# Minibinder mutations against a Christiangramia DUF4174 protein

The target was a DUF4174 domain-containing protein from Christiangramia.

Target sequence: MKKFLVFSLLLISFQIMTTQSLSEYKWKNRLIVVFSDSEKLEKQLYEFKNEAKAFQERKLIVIQAAPKTSRILMPEMSGWQDSNLYQEMKLEKKTDFEIILVGLDGEVKLRQQKLLETKKLFDFIDSMPMRQSEIQKHN

Starting binder sequence: SEAEEEVLEEGRGILRVIIQLHRRNLRRLRRRAEAGAEEEEVETELAFILKLFRDGLRALRDYVRDKLAEVRAAEAAQ

However plausible, the structures and binding effects described here were computed, not measured.

## 1. I14Q + A59F

With I14Q + A59F, predicted affinity was far lower than for the starting design, which remained the baseline. Ile14, on the binder's first helix, had rested against target Met130 and Ser133, while Ala59, on its second, had grazed target Trp27, Asp105 and Met130. The variant could not be placed reliably on the target. A polar amide may have suited the methionine poorly, or a phenyl ring may have been too large for the alanine's space.

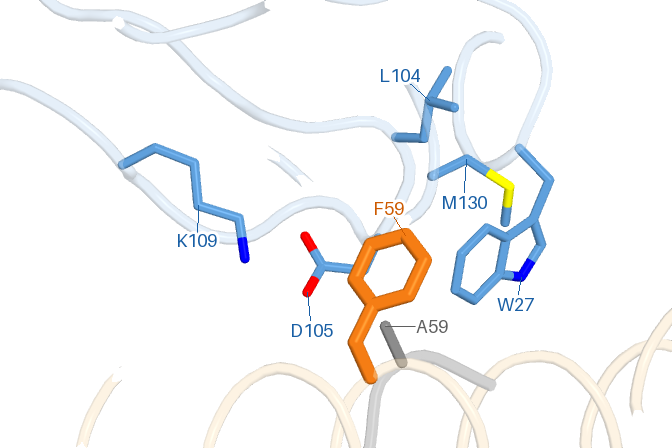
A59F near target Trp27, Asp105 and Met130, with the old side chain in gray, the new one in orange and target residues in blue. Dashes in these pictures mark polar contacts in a single prediction; the discussion ignores those that don't recur across predictions.

## 2. Q20F + R65N

The Q20F + R65N variant underperformed the baseline by a wide margin in silico and was dropped. Binder Gln20 had only brushed target Gln136, and binder Arg65 had sat near another positive residue, target Lys26. Any relief of that repulsion was apparently outweighed, perhaps by an aromatic ring in polar surroundings or by asparagine's low helix propensity. No dependable model of the complex emerged to settle the question.

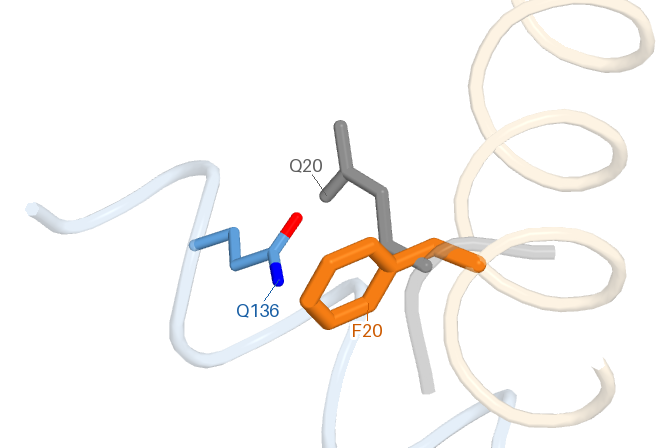
Q20F beside target Gln136.

## 3. R24A + L52A

R24A + L52A was expected to hurt binding and was not kept. In the baseline, binder Leu52 lay against target Pro129, and binder Arg24 made glancing contact with target Gln132 and Gln136. The variant's position was uncertain, but trimming leucine to a methyl group plausibly removed useful nonpolar contact with the proline ring.

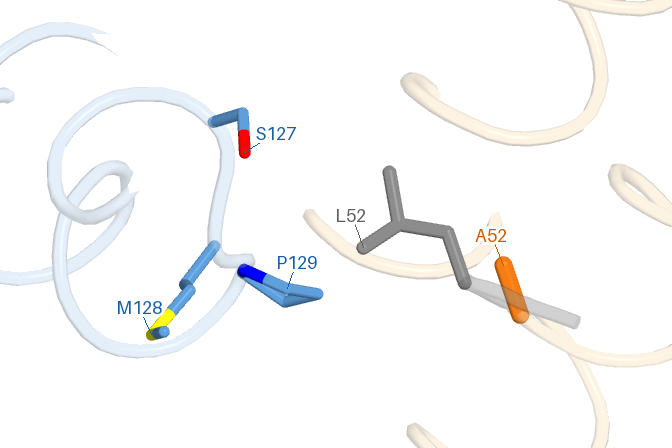
L52A with target Ser127, Met128 and Pro129.

## 4. Y63F + D66E

A binder carrying Y63F + D66E was predicted to bind more weakly, so the baseline stood. On the second helix, binder Tyr63 had leaned on target Trp27, while binder Asp66 had hydrogen-bonded to that tryptophan and formed a salt bridge with target Lys26. Both mutations were conservative, removing a hydroxyl and adding a methylene, yet no reliable bound arrangement resulted. This patch may depend on exact geometry as well as charge and aromatic character.

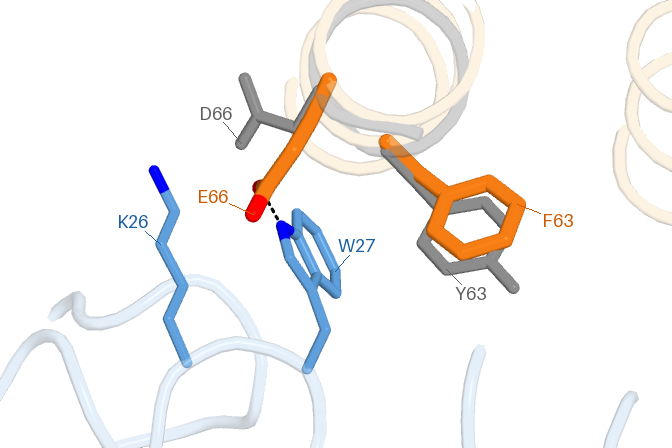
Y63F + D66E next to target Lys26 and Trp27.

## 5. Q20L + Y63V

Predicted affinity was much lower with Q20L + Y63V, and the pair was discarded. The mutations replaced binder Gln20, at the edge of target Gln136, and binder Tyr63, which had lain against target Trp27. The new contacts could not be established. Valine, being short and branched near the backbone, would probably cover less of the tryptophan than an aromatic ring did.

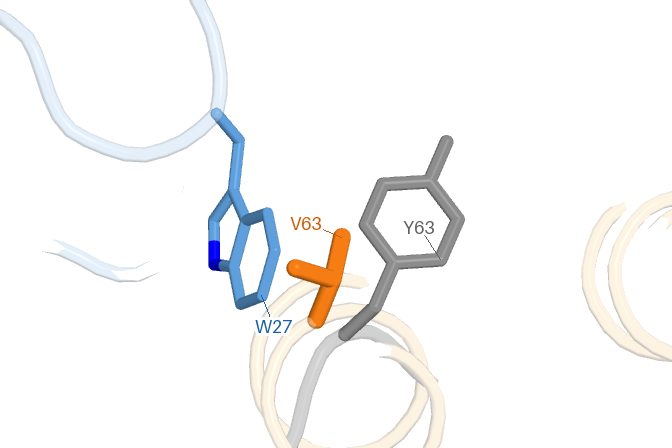
Y63V near target Trp27, with the variant superimposed on the baseline's pose.

## 6. L21V + K67M

L21V + K67M outperformed the starting design in silico and became the baseline. Binder Leu21 had touched target Pro129 and Gln132, whereas the smaller valine kept only Gln132. Binder Lys67 had lacked a stable partner, but methionine reached target Trp27, whose broad ring suits a flexible nonpolar side chain.

Elsewhere, binder Ile18 gained contact with target Pro129, binder Gln20 formed a hydrogen bond to target Gln136, and binder Ile14 loosened from target Met130. The benefit could have come from this resettling of the first helix, from the methionine, or from both.

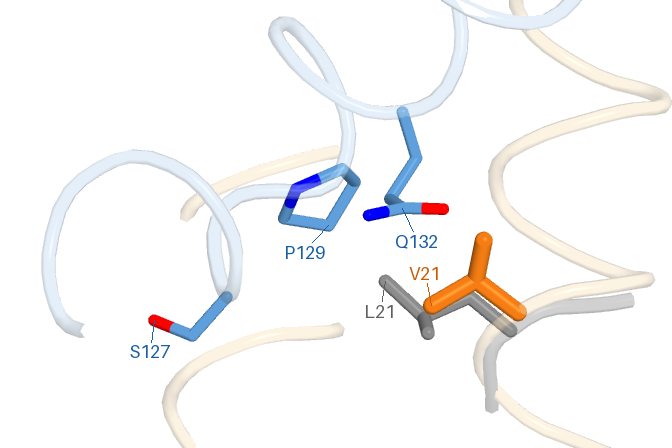
L21V with target Ser127, Pro129 and Gln132.

## 7. E10Y + I18F

E10Y + I18F was expected to hurt binding severely and was set aside. Binder Glu10 had formed a salt bridge with target Lys137, which a neutral tyrosine could not reproduce. Binder Ile18 had fitted against target Pro129, where phenylalanine may have been too bulky. Either could explain the result, as the variant had no trustworthy placement.

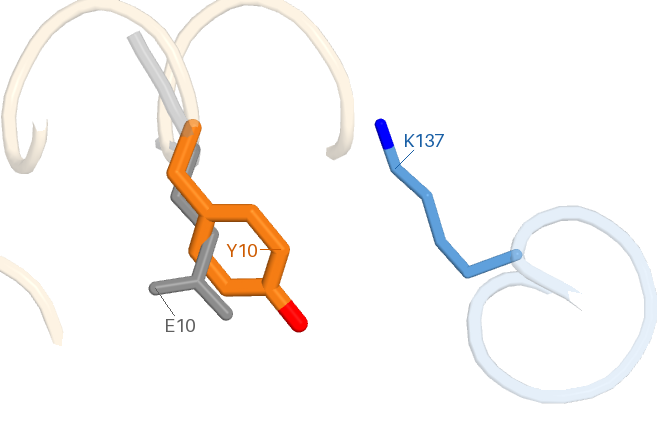
E10Y beside target Lys137.

## 8. I18V + D62A

The I18V + D62A variant was predicted to bind more tightly, and both mutations were carried forward. The partners stayed the same: binder Val18 still met target Pro129, and binder Ala62 still met target Trp27. The contacts therefore did not explain the gain. Valine may have fitted the proline more comfortably, or alanine may have stabilized the helix while removing a charge beside the tryptophan.

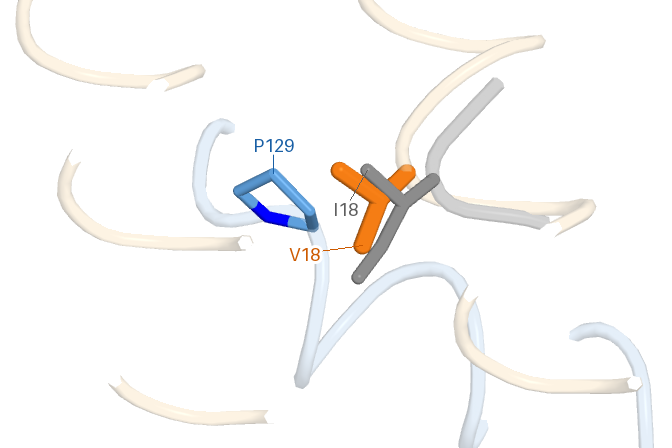
I18V against target Pro129.

## 9. E10R + R24K

E10R + R24K lowered predicted affinity, leaving the baseline in place. Binder Arg10 still touched target Lys137, but a salt bridge had become a pairing of positive charges, the likeliest cause of the decline. Binder Lys24 also lost the arginine's faint contact with target Gln132. Renewed packing between binder Ile14 and target Met130 was not enough to compensate.

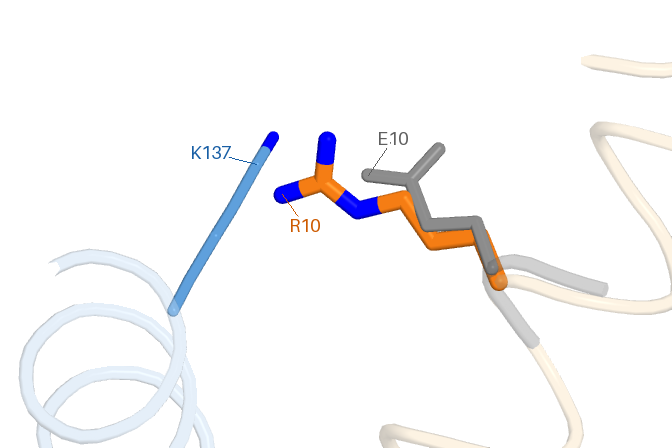
E10R next to target Lys137.

## 10. E10Q + I14N

In silico, E10Q + I14N greatly underperformed the baseline and was not retained. Glutamine preserved the approximate shape of binder Glu10 without the charge that had paired with target Lys137. Asparagine put a polar group where binder Ile14 had lightly touched target Met130 and Ser133. The complex could not be modelled with confidence, so the lost charge, the lost nonpolar surface and a less stable helix all remained possible causes.

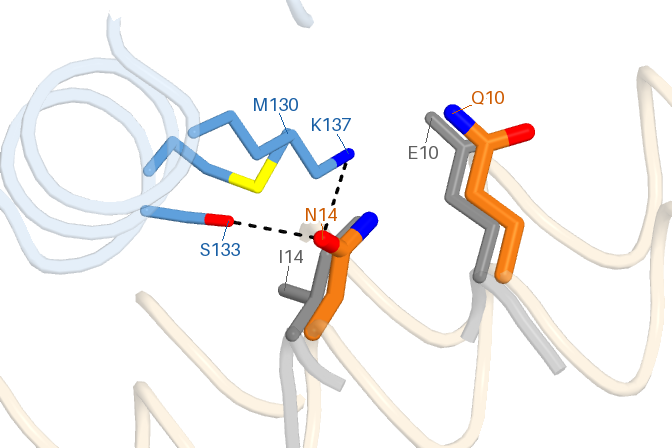
E10Q + I14N with target Met130, Ser133 and Lys137.

## 11. E10W + Q20Y

With E10W + Q20Y, the design was predicted to bind far more weakly, and neither mutation was kept. Large aromatics replaced the binder's side of two polar links, the Glu10 salt bridge to target Lys137 and the Gln20 hydrogen bond to target Gln136. No clear binding mode was found. This polar end of the target helix probably offered the rings little in exchange.

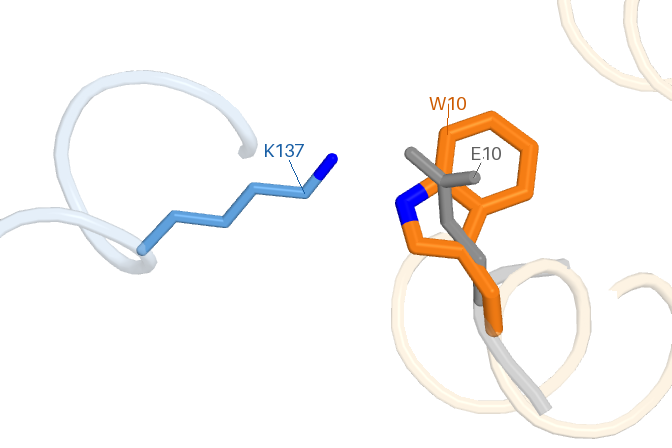
E10W near target Lys137, with the variant overlaid on the baseline's pose.

## 12. E41D + K51W

Predicted affinity was far higher with E41D + K51W, which became the baseline. Neither of these second-helix positions had made lasting contact with the target, and binder Asp41 still made none. Binder Trp51, however, settled against target Lys109 and Phe124. An indole ring can cover both an aromatic neighbour and the hydrocarbon stem of a lysine.

One turn along, binder Asp55 gained packing and a salt bridge with target Lys109, although it also came near the negative charge of target Asp105. The enlarged interface pointed to tryptophan as the likelier contributor, but K51W was not tested alone.

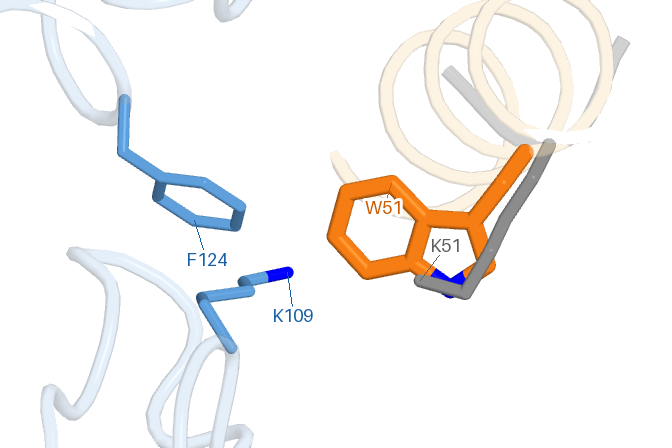
K51W with target Lys109 and Phe124.

## 13. A62D + M67K

A62D + M67K left predicted affinity essentially unchanged, and the baseline kept Ala62 and Met67. Both mutations restored starting residues. Binder Asp62 touched target Trp27 as alanine had, while binder Lys67 gave up the methionine's contact with that ring. This hinted that the gains in variants 6 and 8 owed more to the valines, though the two reversions could have offset each other or mattered less once binder Trp51 was present.

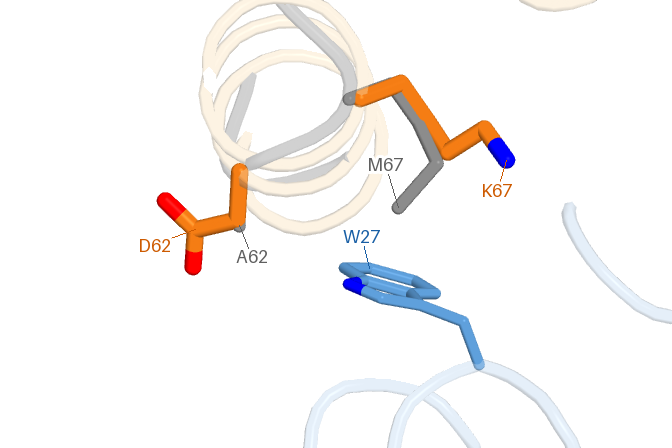
A62D + M67K around target Trp27.

## 14. I14T + W51D

I14T + W51D was expected to hurt binding and was not adopted. Binder Thr14 made a hydrogen bond to target Ser133 in place of isoleucine's light contacts with that serine and target Met130. Binder Asp51 lost the tryptophan's packing against target Lys109 and Phe124 and formed no steady salt bridge with the lysine. The result was consistent with that patch favoring a large ring over a short acid, although the threonine may have had its own cost.

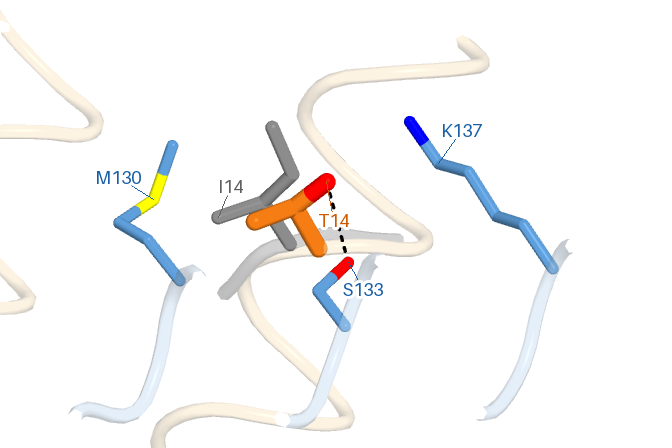
I14T with target Met130, Ser133 and Lys137.

## 15. L50E + L57Q

The L50E + L57Q variant roughly matched the baseline in silico and did not replace it. Neither binder position engaged the target steadily before or after mutation. That probably explains why polar residues could stand in for these second-helix leucines with little predicted effect on binding.

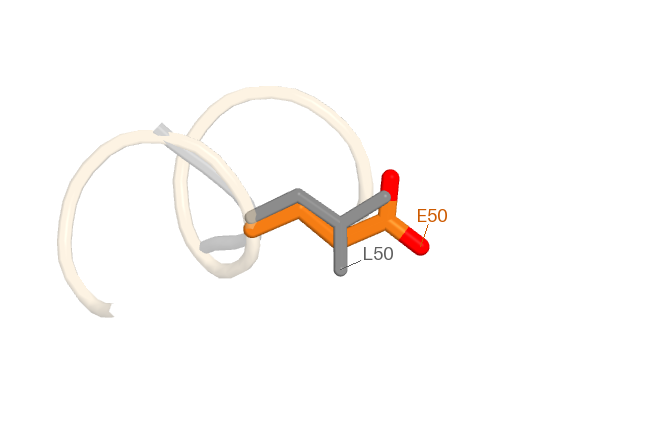
L50E, with no target residue near enough to be shown.

## 16. Q20L + R58I

Q20L + R58I was expected neither to help nor to hurt appreciably, so the baseline was retained. Binder Leu20 lost the hydrogen bond to target Gln136, while binder Ile58 removed a positive charge near target Lys109 and made no stable contact. The effects may have cancelled, or both may have been small. Tolerance of Q20L here cast suspicion on Y63V in variant 5, though the baselines differed.

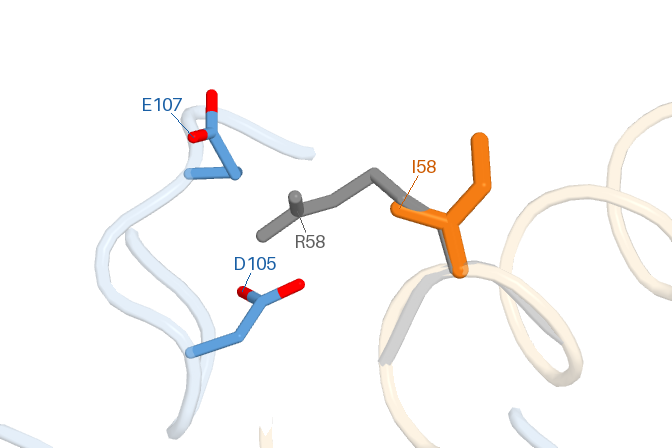
R58I near target Asp105 and Glu107.

## The best design and what the predictions favor

Variant 12 was the best overall, with far higher predicted affinity than the start and a confidently modelled interface. It carried I18V + L21V + E41D + K51W + D62A + K67M.

Final binder sequence: SEAEEEVLEEGRGILRVVIQVHRRNLRRLRRRAEAGAEEEDVETELAFILWLFRDGLRALRAYVRDMLAEVRAAEAAQ

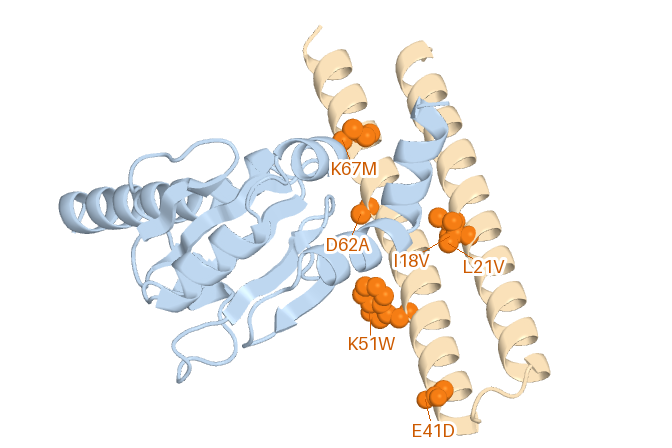
The whole final complex, with the target in pale blue, the binder in pale orange and side chains that differ from the start as orange spheres.

Because mutations came in pairs, preferences at single positions are inferences. On the binder's first helix, the predictions favor an acid at position 10 facing target Lys137, and compact nonpolar residues at 17, 18 and 21 along the target helix from Pro129 to Gln136. They also favor keeping binder Ile14, since every variant with a polar replacement underperformed.

On the second helix, they favor a large aromatic at 51 against target Lys109 and Phe124, with an acid at 55 pairing with that lysine. Binder Phe48, Leu52 and Ala59 add nonpolar contact along the target from Phe124 to Met130. At target Lys26 and Trp27, the preferred partners are binder Tyr63 and Asp66, whereas binder positions 62 and 67 appear more forgiving, as do 50 and 57 outside the interface.

The predictions argue against removing or reversing the charge at binder position 10, shrinking residues 51, 52 or 63, and placing bulky aromatics at 18, 20 or 59.